Shaping a nanobody against a Photorhabdus Lar protein

The target is a Lar family restriction alleviation protein from Photorhabdus.

Target sequence: MKDELNLPCECGGTAVLCWSLWGDKYSYRHKCVRCQDESISYDTPEESASAWMKRMSEAIENHFKTQ

Starting nanobody, numbered sequentially along the chain: QVQLVESGGGLVQAGGSLRLSCAASGLTSSIALMGWFRQAPGKEREFVAAITSYGITEYADSVKGRFTISRDNSKNTQYLQMNSLKPEDTAVYYCAAVELDSGDSSSVSYYWGQGTQVTVSS

All structures and changes in binding described here are computed, and none has been checked by experiment.

Round 1. What does T52→S do in the nanobody's CDR2? The starting design cannot be placed reliably on the target, so T52 has no contacts to report. Result: the variant ranks better and becomes the running best. S52 lightly brushes target L7 and M53. Serine lacks threonine's methyl group, which may matter if space is tight.

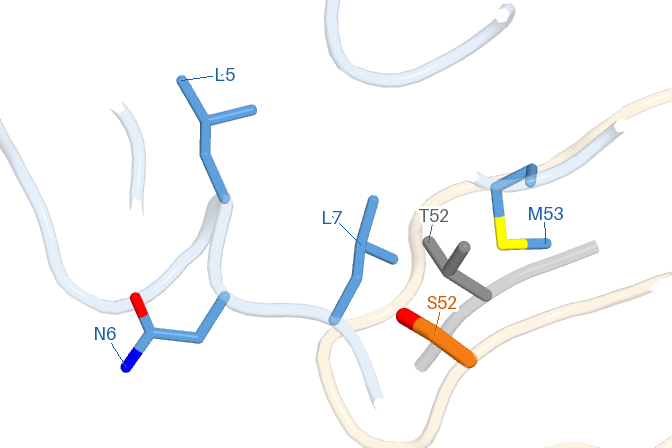
T52→S near target L5, N6, L7 and M53, with the old side chain gray, the new one orange and target residues blue. Throughout, dashed lines are the polar contacts of just the one model drawn; a bond that most other predictions lack is treated as absent in the text.

Round 2. How do A32→V and S52→N fare together? A32, in CDR1, rests against target P8, while S52 grazes L7 and M53. Result: predicted affinity falls sharply. The model no longer settles on a binding position. Both side chains grow, so crowding is plausible, but neither can be blamed individually.

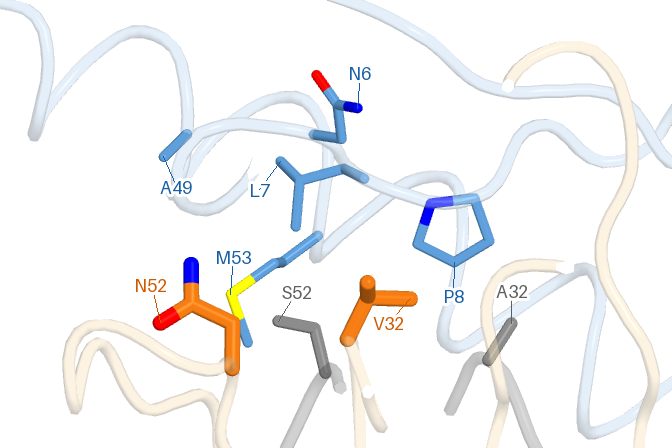
A32→V and S52→N with target N6, L7, P8, A49 and M53.

Round 3. What happens with Y54→L? This CDR2 tyrosine lies against the target's acidic D3 and E4. Result: the variant is a poorer predicted binder. Its placement is uncertain, leaving no contacts to interpret, though a purely hydrophobic side chain may be ill suited to these charged neighbors.

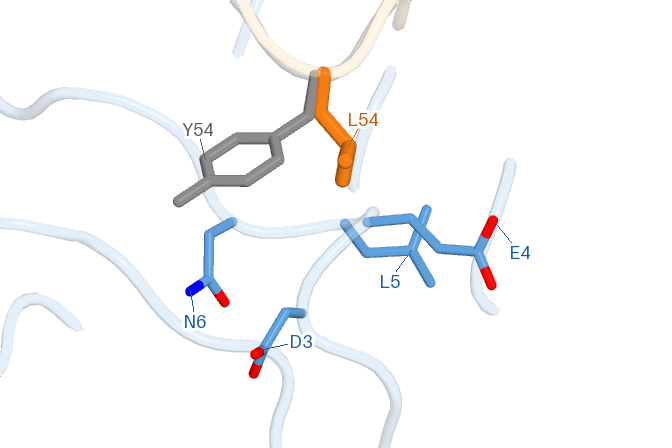
Y54→L, laid onto the earlier design's pose, with target D3, E4, L5 and N6.

Round 4. And Y54→G, which removes the side chain lying against target D3 and E4? Result: predicted affinity rises, and this becomes the running best. G54 makes only glancing contact with E4. The tyrosine's contacts appear dispensable, and glycine may give the loop room or backbone freedom to settle.

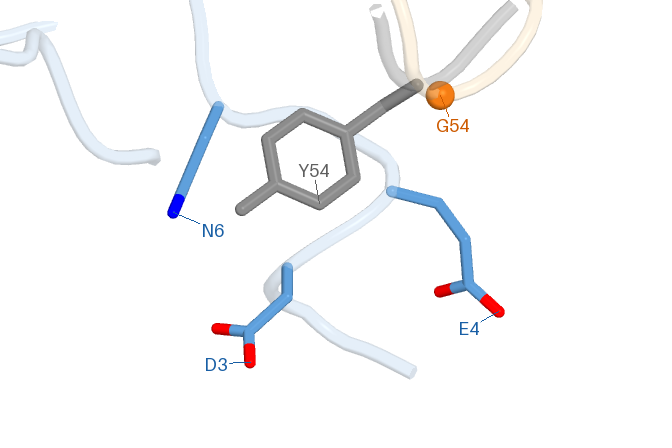
Y54→G beside target D3, E4 and N6.

Round 5. What is the effect of Y110→N in CDR3? The tyrosine leans on I60 and H63 of a target helix. Result: the design is predicted to bind far worse. No dependable complex emerges, probably because a short, polar asparagine cannot cover the surface that the aromatic ring did.

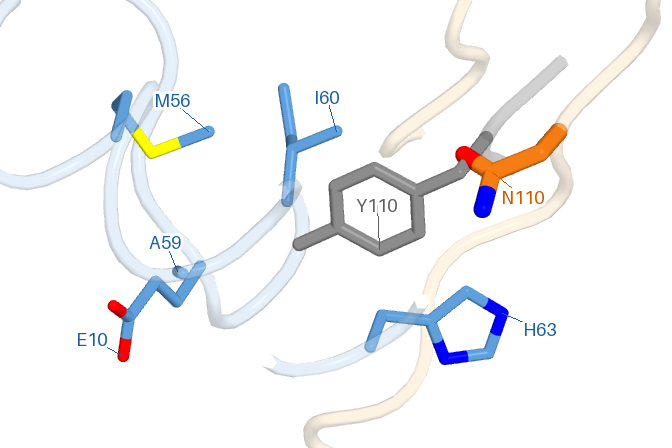
Y110→N with target E10, M56, A59, I60 and H63.

Round 6. How does L33→Y play out in CDR1? The leucine nestles against target M53 and M56. Result: it ranks worse. Y33 keeps those neighbors, reaches I60 and hydrogen-bonds to S57, while nanobody E44 gains a salt bridge with target K65. These added contacts do not explain the drop, though flexible methionines may simply accommodate leucine more comfortably.

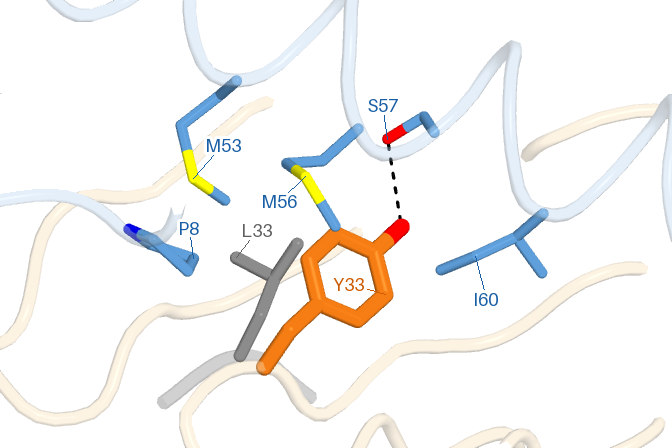
L33→Y among target P8, M53, M56, S57 and I60.

Round 7. What comes of S106→G? This CDR3 serine sits against target R34 and makes a backbone hydrogen bond to it. Result: the substitution is predicted to be harmless but brings no gain, so the running best stands. G106 skims target C11, G12 and R34. Nanobody S105 takes over the backbone bond, which may compensate, although V108 loses contact with target E10.

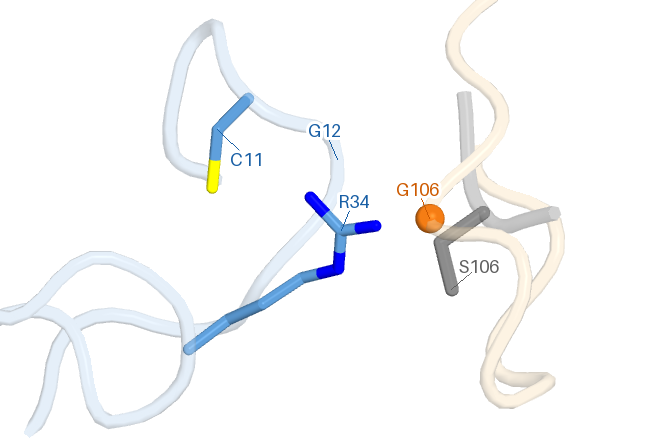
S106→G near target C11, G12 and R34.

Round 8. What about S107→G, next door? S107 has only faint contact with target G12 and R34. Result: the design is a better predicted binder and takes over as the running best. G107 remains peripheral, near C11, G12 and R34, but nanobody D101 now forms a salt bridge with R34. A more flexible loop may be what lets these opposite charges meet.

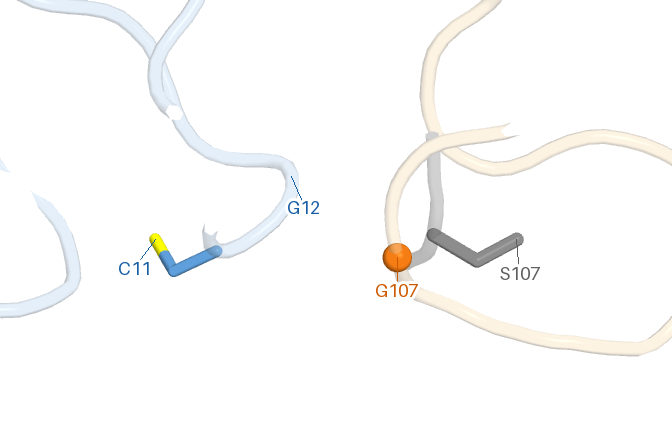
S107→G near target C11 and G12.

Round 9. What if A32→D is paired with S52→N? A32 contacts target P8, and S52 just reaches E4, L7 and M53. Result: the pair is predicted to be harmful. D32 still meets P8, and N52 presses on L7 and hydrogen-bonds to the backbone of E4 and N6. However, nanobody L33 loses target M53. The larger side chains may disturb that hydrophobic contact, but their separate effects are unknown.

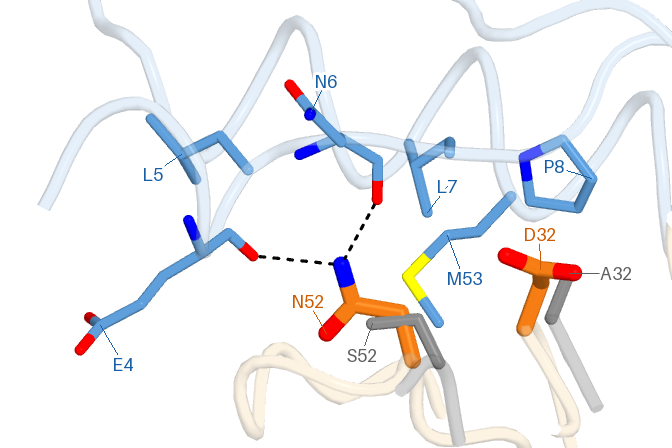
A32→D and S52→N with target E4, L5, N6, L7, P8 and M53.

Round 10. How does E58→F affect CDR2? The glutamate lies along target M53 and K54, with a hydrogen bond to S50 and a salt bridge to K54. Result: predicted affinity is about level, and E58 stays. F58 gives up the polar bonds and lies across M53, K54 and S57, so broader packing may offset the loss.

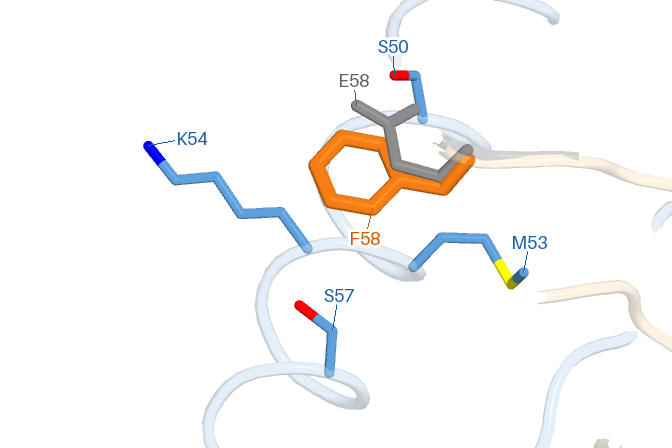
E58→F against target S50, M53, K54 and S57.

Round 11. Where does V108→Q lead? This CDR3 valine sits against target E10. Result: predicted affinity falls. Q108 touches E10 and G12, and nanobody D101 also reaches G12. Meanwhile nanobody L100 loses target P8 and G12, and W112 loses target Q67. The longer, polar side chain may shift the loop and unseat L100.

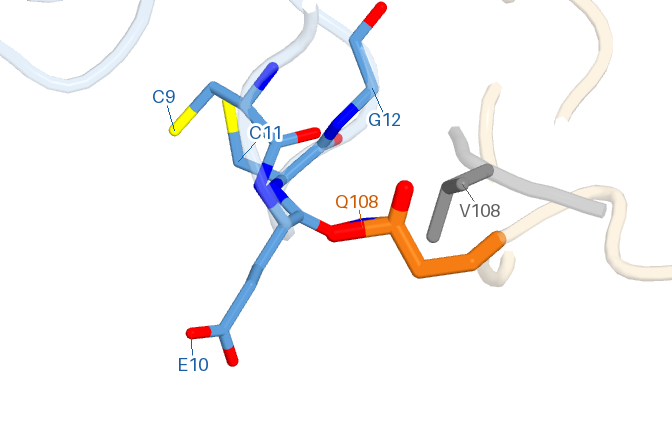
V108→Q beside target C9, E10, C11 and G12.

Round 12. What does Y110→F change? It removes just the hydroxyl from the ring resting on target I60 and H63. Result: the variant ranks about the same, and tyrosine is retained. F110 keeps both contacts and adds A59. Together with round 5, this suggests that the ring matters and the hydroxyl is optional.

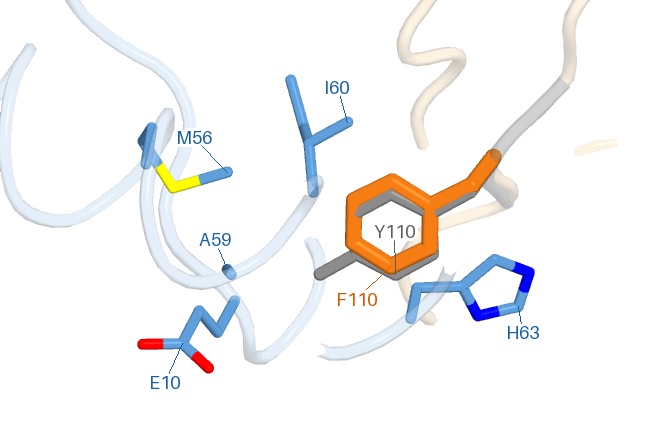
Y110→F with target E10, M56, A59, I60 and H63.

Round 13. How does the shorter acid of E58→D compare? E58 touches target M53, hydrogen-bonds to S50 and pairs with K54. Result: predicted binding is essentially unchanged, as is the running best. D58 keeps M53 and the K54 salt bridge and moves its hydrogen bond to S57, while nanobody W112 loses target Q67. Position 58 seems able to meet this helix in several comparable ways.

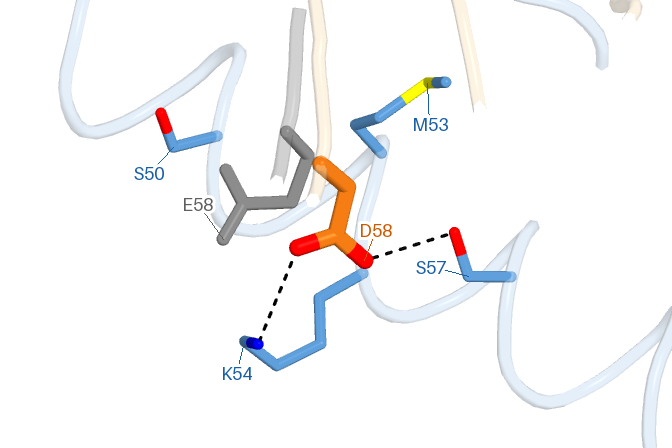
E58→D against target S50, M53, K54 and S57.

Round 14. What follows from I56→V combined with V108→I? In CDR2, I56 fits against the hydrophobic target residues L5, L7 and M53. In CDR3, V108 contacts target E10. Result: the design is predicted to bind better, and both substitutions enter the running best. Each position keeps the same partners, so the contacts offer no explanation. A subtly improved fit is possible, but neither substitution can be credited alone.

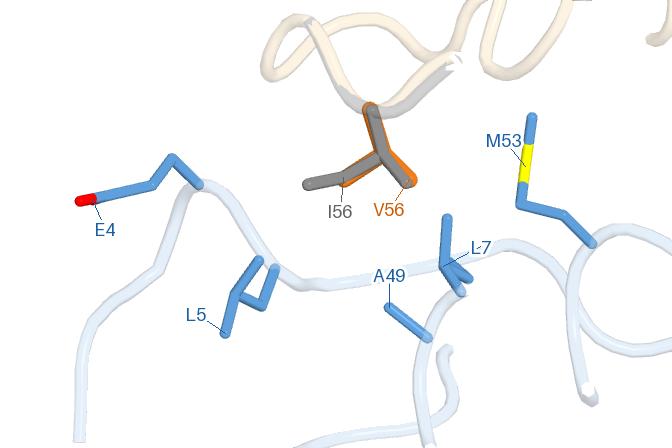
I56→V with target E4, L5, L7, A49 and M53.

Round 15. What happens with G54→D? The glycine sits at the fringe of target E4. Result: the variant ranks worse. D54 hydrogen-bonds to the backbone of target N6, but it also brings negative charge near D3 and E4 and gives up glycine's flexibility. Either could outweigh the new bond.

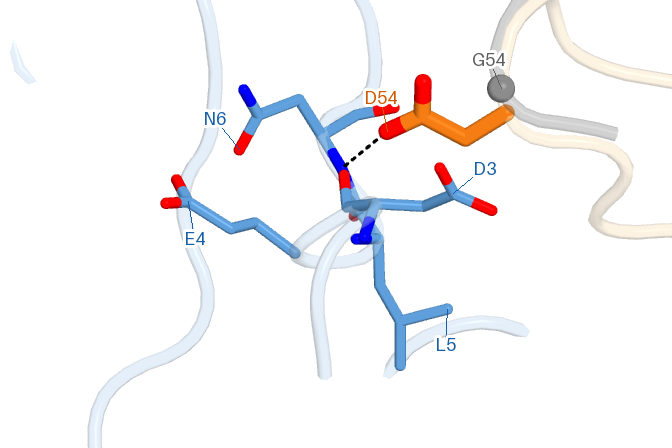
G54→D near target D3, E4, L5 and N6.

Round 16. What does S52→W do? The serine has slight contact with target E4, N6, L7 and M53. Result: the design is a much poorer predicted binder. It cannot be positioned with confidence. Tryptophan probably overfills the space, consistent with every design carrying something larger than serine here ranking below its serine counterpart.

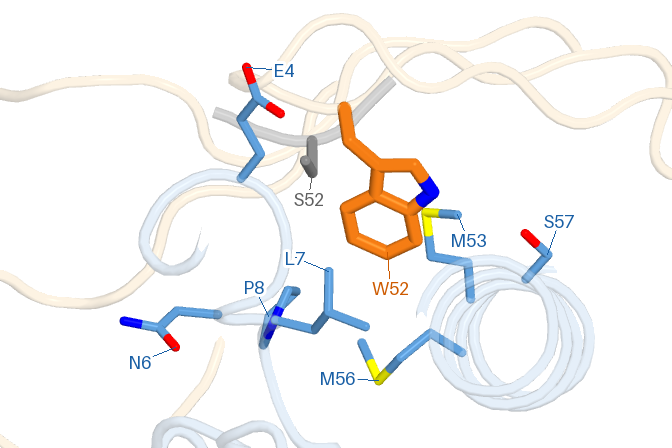
S52→W among target E4, N6, L7, P8, M53, M56 and S57.

The best design overall comes from round 14 and carries T52→S, Y54→G, I56→V, S107→G and V108→I. It ranks far better than the start, with moderate confidence in its predicted interface.

Final sequence: QVQLVESGGGLVQAGGSLRLSCAASGLTSSIALMGWFRQAPGKEREFVAAISSGGVTEYADSVKGRFTISRDNSKNTQYLQMNSLKPEDTAVYYCAAVELDSGDSSGISYYWGQGTQVTVSS

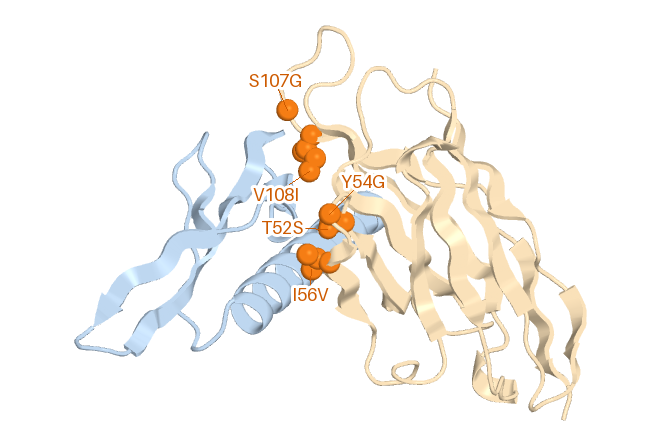
The whole final complex, with the target pale blue, the nanobody pale orange and side chains that differ from the start as orange spheres.

What does this target want? The predictions favor hydrophobic coverage of its helix from M53 to F64 and of nearby L5, L7 and P8. Nanobody L33 meets target P8, M53 and M56, and V56 meets L5, L7 and M53. An aromatic ring at nanobody 110, tyrosine or phenylalanine, covers target I60 and H63. Untested nanobody residues complete the surface: F37 and V98 on I60, F47 on S57, L100 on P8 and G12, and W112 on F64.

Around that core, the predictions favor small nanobody residues: serine at 52, glycine at 54, and glycine at 107, which accompanies the salt bridge from D101 to target R34. Alanine remains the choice at 32, though alternatives were tried only in pairs. Position 108 suits a branched hydrophobic side chain against target E10. Position 58 accepts either an acid paired with target K54 or phenylalanine, and 106 accepts serine or glycine.

The predictions disfavor bulk at nanobody 52, tyrosine at 33, leucine or aspartate at 54, glutamine at 108 and asparagine at 110. They also caution against judging a substitution by its new hydrogen bonds, since several variants gain them and still rank worse.